Side-chain changes in an antibody Fv modelled against the antitoxin VapB

An asparagine near the start of a helix, flanked by aspartates and a phenylalanine, marks the site examined here on VapB, the antitoxin of a bacterial type II toxin-antitoxin system. Every structure and effect described is a prediction, and none rests on a binding measurement.

Target sequence: MEIRINVDDNFMESLKDRLNEKRATDVTKDALTLLNWAVSEIENGRVILSAQRDGTDMHRLAMPALNKVTK

Starting Fv: VH: QVQLVQSGAEVKKPGSSVKVSCKASGGSFSNYYFSWVRQAPGQGLEWMGGITPKYGKANYAQKFQGRVTITADESTSTAYMELSSLRSEDTAVYYCARGLTPYYYDLAFGVWGQGTMVTVSS VL: QSVLTQPPSVSGAPGQRVTISCTGGNSDILKYNPVHWYQQLPGAAPKLLIYGSNKRPSGVPDRFSGSQSGTSASLAITGLQADDEADYYCQSAIPIVGQVFFGGGTQLTVL

This is the structural model for those sequences.
Amino acid sequence: MEIRINVDDNFMESLKDRLNEKRATDVTKDALTLLNWAVSEIENGRVILSAQRDGTDMHRLAMPALNKVTK
Amino acid sequence: QVQLVQSGAEVKKPGSSVKVSCKASGGSFSNYYFSWVRQAPGQGLEWMGGITPKYGKANYAQKFQGRVTITADESTSTAYMELSSLRSEDTAVYYCARGLTPYYYDLAFGVWGQGTMVTVSS
Amino acid sequence: QSVLTQPPSVSGAPGQRVTISCTGGNSDILKYNPVHWYQQLPGAAPKLLIYGSNKRPSGVPDRFSGSQSGTSASLAITGLQADDEADYYCQSAIPIVGQVFFGGGTQLTVL
Repeated sequence: MEIRINVDDNFMESLKDRLNEKRATDVTKDALTLLNWAVSEIENGRVILSAQRDGTDMHRLAMPALNKVTK
Repeated sequence: QVQLVQSGAEVKKPGSSVKVSCKASGGSFSNYYFSWVRQAPGQGLEWMGGITPKYGKANYAQKFQGRVTITADESTSTAYMELSSLRSEDTAVYYCARGLTPYYYDLAFGVWGQGTMVTVSS
Repeated sequence: QSVLTQPPSVSGAPGQRVTISCTGGNSDILKYNPVHWYQQLPGAAPKLLIYGSNKRPSGVPDRFSGSQSGTSASLAITGLQADDEADYYCQSAIPIVGQVFFGGGTQLTVL
């Protein structure tokens, strides 16, 4: 399956730069890989968190699409 | 501490163009998003567009697409906004603003220029 | 007509609490994207007051606070002072499509 999406140049170039990726398609593959992992974690009864390196200052990912995932 | 200093006030005739500059000093320029926002007398803030100088790619509000050109010069740490085909409705204060964080991320504008008054009259 | 809607004006007495709303209406913008707040004193450039829905930049007192839920956001000001009399703007963006939106602004009067 091939998909076409219009993405702002500043948004895509920023991700390429921060990921040290040369191609927008590689950034897109990374994003889909991350989303697939997050969905699988939630299907297994887990939540997605961010935290400081020492495990403090936890924030729960608030992404509405992930709230639709059924266990 | 970054400061944004804009070019001086301008009086223009309808149909002409204006180019406003925004010089960044005391802080990083190339990897921050710089936005242009205008405010007509007694009116609210209106986003026009912006640029990340490192990428050289401007984006624009639909209303201004085709009339505005936003550019940046990394060697002088200066962003520019040029508005063409001026009308009396373009009379406003024009602000430049820099993103709070580097890169194209949350698009909160932490630093603002002093504003440039552009008056369009015959 | 703005994607983000604010009341045109609010008022309060010194020492009281006021809130200013910002709603996305039928737009999904505030479901997915944080809101930021700016204070504009008469004759001055806007100043960032709240970012990321509820975070204060250095130098902004904690009597200013922000919240965001569903399709709406709110700025709260407690201990209202005469020099809080200003215009207040909410702002959000949709970074992936490169668009930024300001609310219409709210004029705060301190009685």

Numbering is sequential along each chain and follows no antibody scheme. Binder residues carry VH or VL, and residues without a chain label belong to the target. Each round alters the best design so far, called the incumbent, and is compared with it.

Round 1 makes VH p.Thr52Val in CDR-H2, where the threonine hydrogen-bonds to Asn10, partly through its backbone. The binder with this change is predicted to underperform the incumbent by a wide margin. No reliable pose emerges. Valine has nearly the shape of threonine but lacks the hydroxyl, which suggests that Asn10 needs a polar partner here.

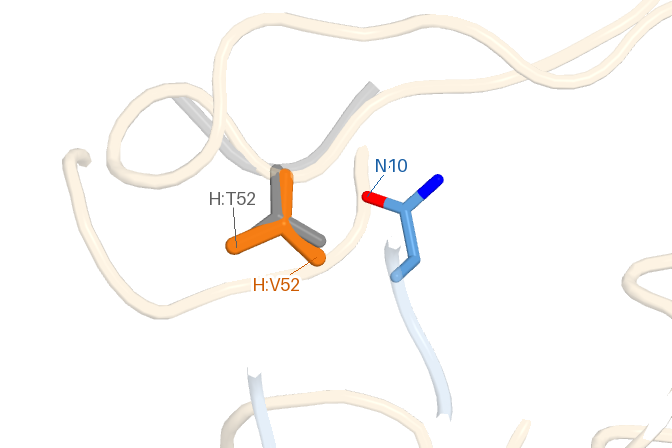
VH p.Thr52Val laid onto the earlier pose beside Asn10, with the old side chain gray, the new one orange and target residues blue. Throughout, dashed lines are the polar contacts of just the one model drawn; a bond that most other predictions lack is treated as absent in the text.

Round 2 makes VL p.Lys31Leu in CDR-L1, whose lysine only grazes Pro64. With this change, the binder appears in the model to bind the target more tightly, and it becomes the incumbent. The leucine also just brushes Pro64, so the contacts do not explain the gain.

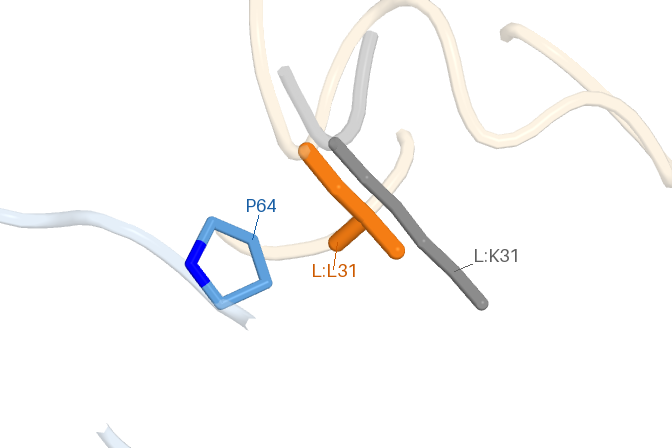
VL p.Lys31Leu beside Pro64.

Round 3 combines VH p.Tyr33Glu/p.Tyr103Trp with VL p.Leu31Ile/p.Gly98Leu. VH Tyr103, in CDR-H3, rests against Asp17 and Arg18, while VH Tyr33, VL Leu31 and VL Gly98 lightly touch Asn10, Pro64 and Asp8, respectively. In prediction, the variant looks like a far worse binder than the incumbent. Its placement is uncertain. Added charge near an acidic surface or added bulk could be responsible, but no single change can be blamed.

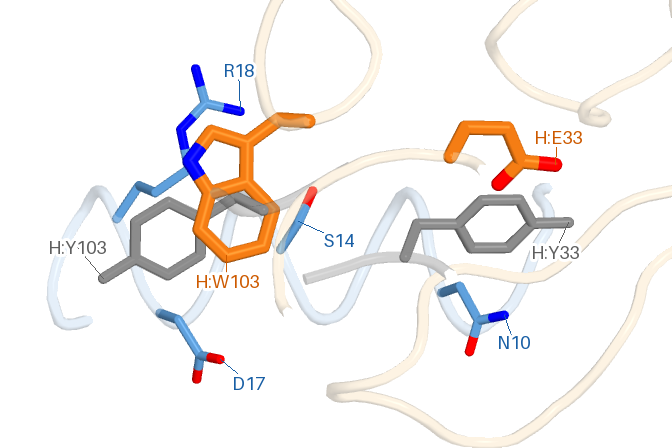
VH p.Tyr33Glu/p.Tyr103Trp with Asn10, Ser14, Asp17 and Arg18.

Round 4 combines VH p.Tyr103Leu/p.Tyr104Ser with VL p.Ile96Asn/p.Gly98Thr. VH Tyr103 lies against Asp17 and Arg18, and VH Tyr104 covers Asn10 and Phe11 while its backbone bonds to Ser14. In CDR-L3, VL Ile96 meets Val7 and Phe11 and pairs backbones with Asp8, which VL Gly98 skims. This binder is predicted to fall far short of the incumbent, and it finds no dependable pose. Stripping nonpolar surface from around Phe11 is a plausible cause, though the changes are not separated.

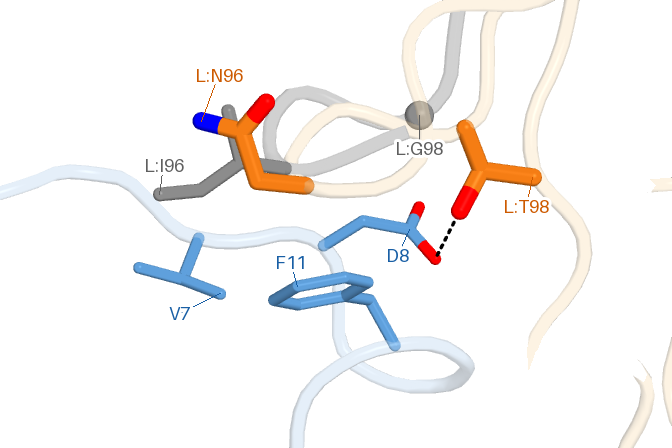
VL p.Ile96Asn/p.Gly98Thr with Val7, Asp8 and Phe11.

Round 5 makes VH p.Lys57Tyr, replacing a CDR-H2 lysine that lies against Asp9 and bonds to Asn10 through its backbone. With the tyrosine, the binder is expected to hold the target much less tightly. The model cannot place it with confidence. A flexible, positive side chain probably suits the neighbourhood of Asp8 and Asp9 better than a neutral ring does.

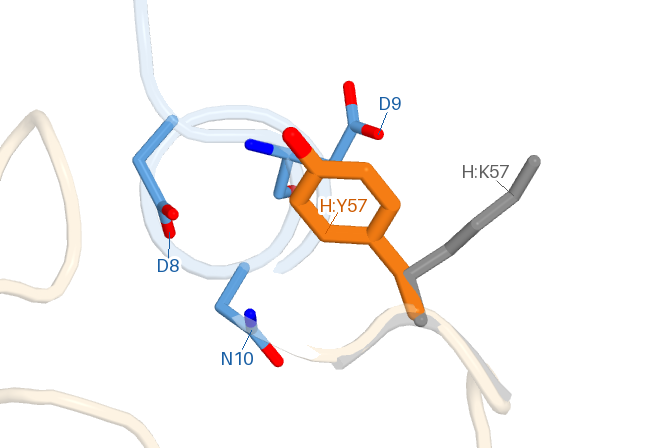
VH p.Lys57Tyr laid onto the earlier pose, with Asp8, Asp9 and Asn10.

Round 6 makes VH p.Tyr104Arg, removing the ring that covers Asn10 and Phe11 at a position whose backbone bonds to Ser14. The modelled variant looks like neither a better nor a worse binder, and the incumbent stays. The arginine sits near the like charge of Arg18, and VH Tyr103 leaves Arg18. However, the backbone of VH Tyr103 takes over the bond to Ser14, VH Tyr33 settles against Asn10, and VH Tyr105 hydrogen-bonds to Asp8. These gains may offset the losses.

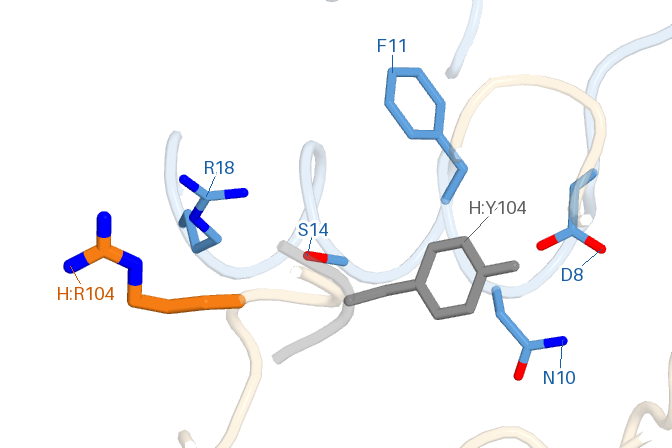
VH p.Tyr104Arg with Asp8, Asn10, Phe11, Ser14 and Arg18.

Round 7 makes VL p.Ile96Tyr, where the isoleucine contacts Val7 and Phe11 and shares a backbone hydrogen bond with Asp8. The binder with tyrosine is predicted to underperform the incumbent. The backbone bond and the Phe11 contact survive, but the Val7 contact does not. A branched aliphatic group seems to fit this hydrophobic patch better than a flat ring.

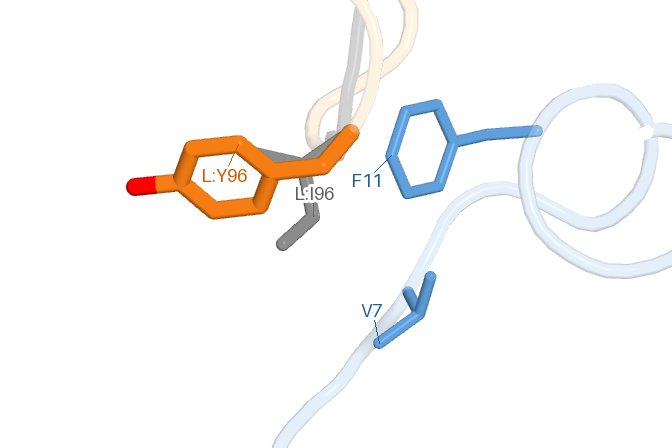
VL p.Ile96Tyr with Val7 and Phe11.

Round 8 makes VL p.Pro95Gly, replacing a proline that presses against Phe11. With glycine, the binder appears in the model to bind far less tightly. The new residue only brushes Asp8 and Phe11, and VH Tyr104 loses its backbone bond to Ser14. Proline likely provides both a nonpolar face for the phenyl ring and a stiffness that holds CDR-L3 in shape.

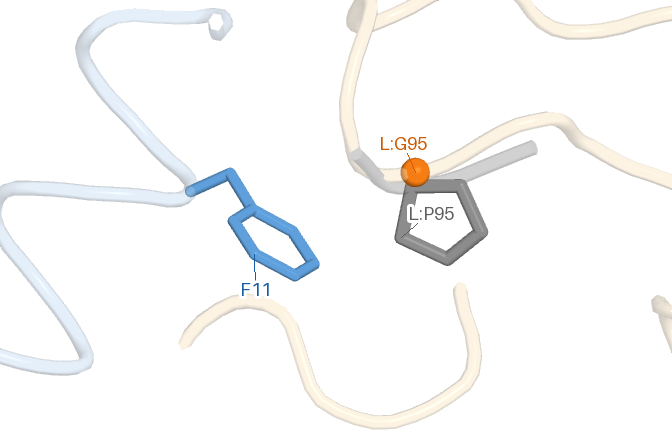
VL p.Pro95Gly beside Phe11.

Round 9 makes VH p.Thr52Tyr, again replacing the threonine that hydrogen-bonds to Asn10. The variant is predicted to be a worse binder than the incumbent. The ring lies against Asn10 without bonding to it, presumably because its hydroxyl reaches too far. That packing may explain why the loss is milder than with valine.

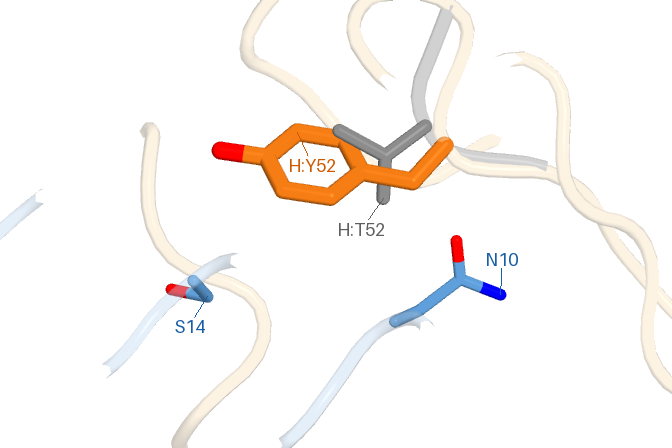
VH p.Thr52Tyr with Asn10 and Ser14.

Round 10 makes VH p.Tyr55Lys in CDR-H2. The tyrosine lies along Glu13, Ser14 and Asp17 and hydrogen-bonds to Asp17. The binder with lysine is computed to underperform the incumbent severely. It keeps the Glu13 contact and forms a salt bridge with Asp17, but VH Lys54 loses its own bridge to that residue and VH Tyr104 loses its bond to Ser14. The new charge apparently displaces an existing pairing while giving up the ring's broad cover of the helix.

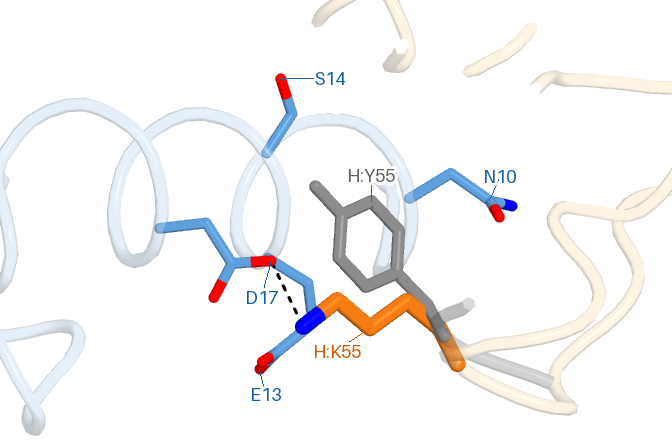
VH p.Tyr55Lys with Asn10, Glu13, Ser14 and Asp17.

Round 11 makes VL p.Tyr32Glu at a CDR-L1 position that rests on Pro64. With glutamate, the binder is expected to bind about as tightly, and the incumbent is retained. The new side chain also rests on Pro64, suggesting that this contact does not require an aromatic ring.

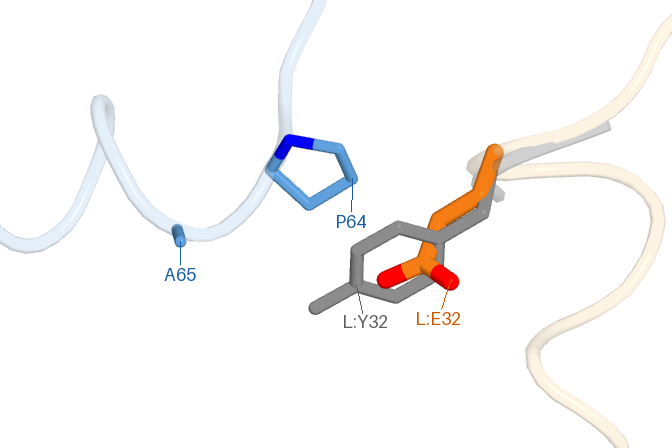
VL p.Tyr32Glu with Pro64 and Ala65.

Round 12 makes VH p.Tyr33Ile in CDR-H1, where the tyrosine only skims Asn10. The variant looks, in prediction, like a worse binder than the incumbent. Isoleucine makes no lasting contact with the target. Although VH Tyr104 gains a hydrogen bond to Asp8, VH Thr52 stops bonding to Asn10 and VH Asn59 no longer packs against Asp8. The tyrosine may therefore matter mainly as a support for CDR-H2.

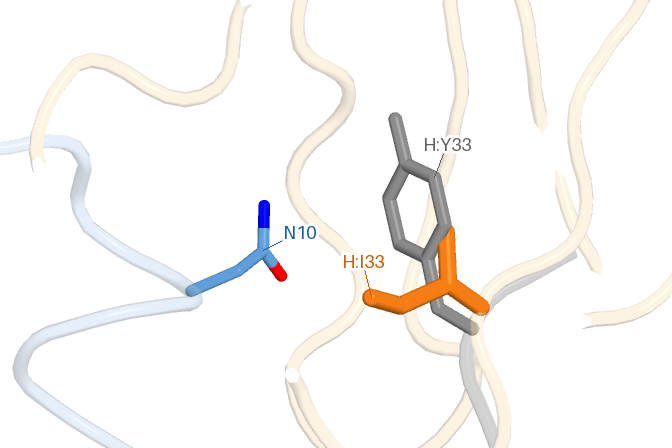
VH p.Tyr33Ile beside Asn10.

Round 13 makes VL p.Leu31Ser, exchanging a leucine in slight contact with Pro64. The binder with serine is predicted to roughly match the incumbent, which stays. Serine touches Pro64 just as lightly, so the benefit in round 2 probably does not come from the greasy bulk of leucine.

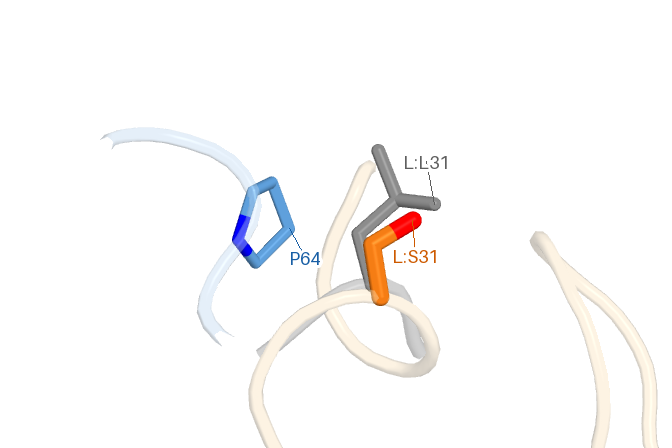
VL p.Leu31Ser beside Pro64.

Round 14 makes VH p.Ala58Thr/p.Gly99Leu/p.Tyr103Ile/p.Tyr104Phe. VH Ala58 grazes Asn10, and VH Gly99 has no steady contact. VH Tyr103 meets Asp17 and Arg18, and VH Tyr104 covers Asn10 and Phe11, with a backbone bond to Ser14. With these changes, the binder is predicted to bind more tightly and becomes the incumbent. VH Phe104 keeps the tyrosine's contacts and adds Asp8, while VH Ile103 retains only Arg18. VH Thr58 still grazes Asn10, and VH Leu99 has no steady contact either. VH Tyr33 now packs against Asn10, and VH Lys57 loses its backbone bond there. Closer nonpolar packing may help, but the credit belongs to the set.

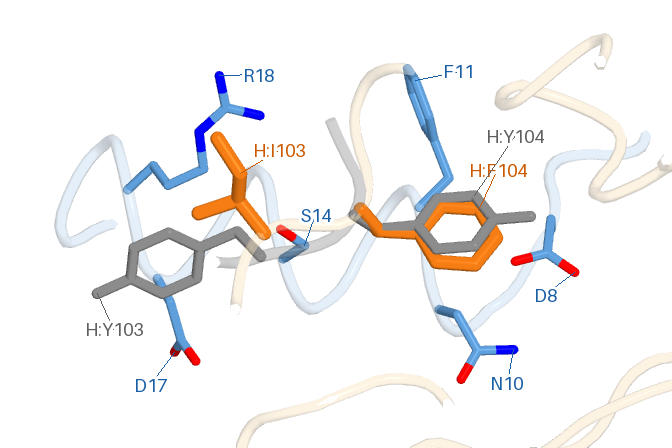
VH p.Tyr103Ile/p.Tyr104Phe with Asp8, Asn10, Phe11, Ser14, Asp17 and Arg18.

Round 15 makes VH p.Phe104Ser, removing the ring that spans Asp8, Asn10 and Phe11 above a backbone bond to Ser14. The modelled variant looks like a worse binder than the incumbent. Serine merely brushes Ser14 and Arg18, and the backbone bond passes to VH Ile103. Lost packing is the likely cost, although the arginine in round 6 shows that neighbours can sometimes compensate for a missing ring.

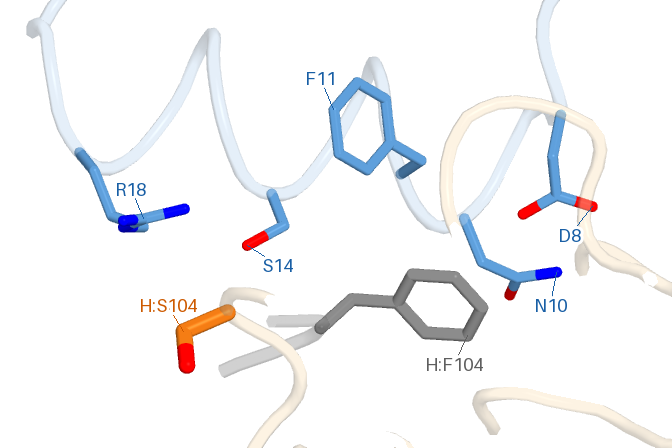
VH p.Phe104Ser with Asp8, Asn10, Phe11, Ser14 and Arg18.

Round 16 makes VL p.Leu31Glu, where the leucine now sits against Pro64. The binder with glutamate is predicted to be about level with the incumbent, which is kept. Glutamate lightly touches Ala62 and Pro64. Since leucine, serine and glutamate behave alike, the earlier gain may reflect removal of the lysine.

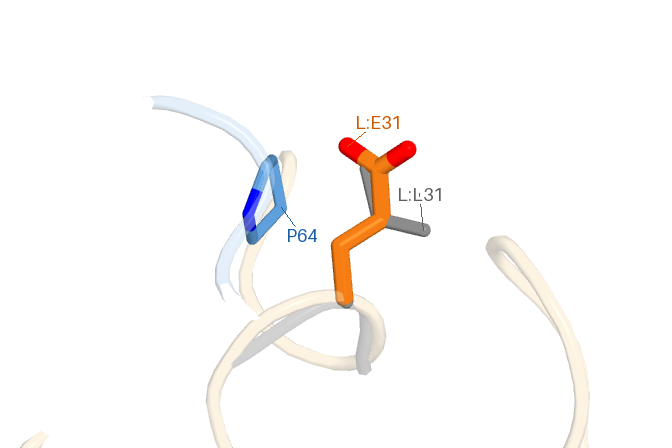
VL p.Leu31Glu beside Pro64.

The best design overall is that of round 14, carrying VL p.Lys31Leu and VH p.Ala58Thr/p.Gly99Leu/p.Tyr103Ile/p.Tyr104Phe. It is predicted to bind far better than the starting Fv, with moderate confidence in the modelled interface.

Final Fv: VH: QVQLVQSGAEVKKPGSSVKVSCKASGGSFSNYYFSWVRQAPGQGLEWMGGITPKYGKTNYAQKFQGRVTITADESTSTAYMELSSLRSEDTAVYYCARLLTPIFYDLAFGVWGQGTMVTVSS VL: QSVLTQPPSVSGAPGQRVTISCTGGNSDILLYNPVHWYQQLPGAAPKLLIYGSNKRPSGVPDRFSGSQSGTSASLAITGLQADDEADYYCQSAIPIVGQVFFGGGTQLTVL

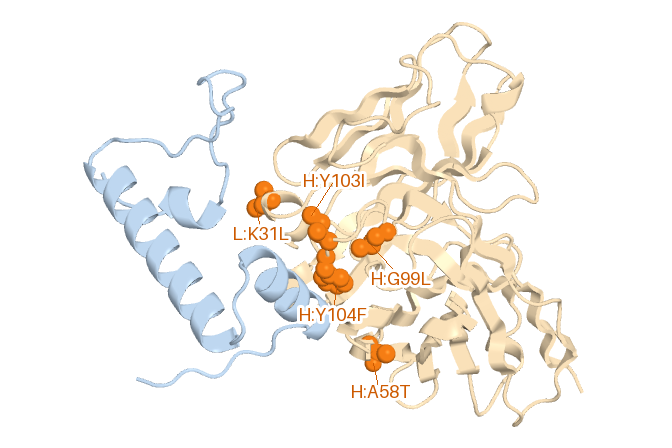
The whole final complex, with the target pale blue, the binder pale orange and side chains that differ from the start as orange spheres.

The predictions favor a binder that gives Asn10 a short hydrogen-bonding partner at VH Thr52, backed by the ring of VH Tyr33. Along the acidic face, they favor VH Lys57 at Asp9 and the ring of VH Tyr55 across Glu13, Ser14 and Asp17. VH Asn59 at Asp8 and VH Lys54 at Asp17 also contribute contacts, though neither is tested by substitution. The patch formed by Val7 and Phe11 prefers rigid VL Pro95 and branched VL Ile96, with a large residue such as phenylalanine at VH 104. The edge near Pro64 tolerates varied side chains at VL 31 and glutamate at VL 32. The models argue against lysine at VL 31, removing the hydroxyl at VH 52, trading the VH 55 ring for another positive charge, placing tyrosine at VH 52, VH 57 or VL 96, and shrinking the side chains that cover Phe11.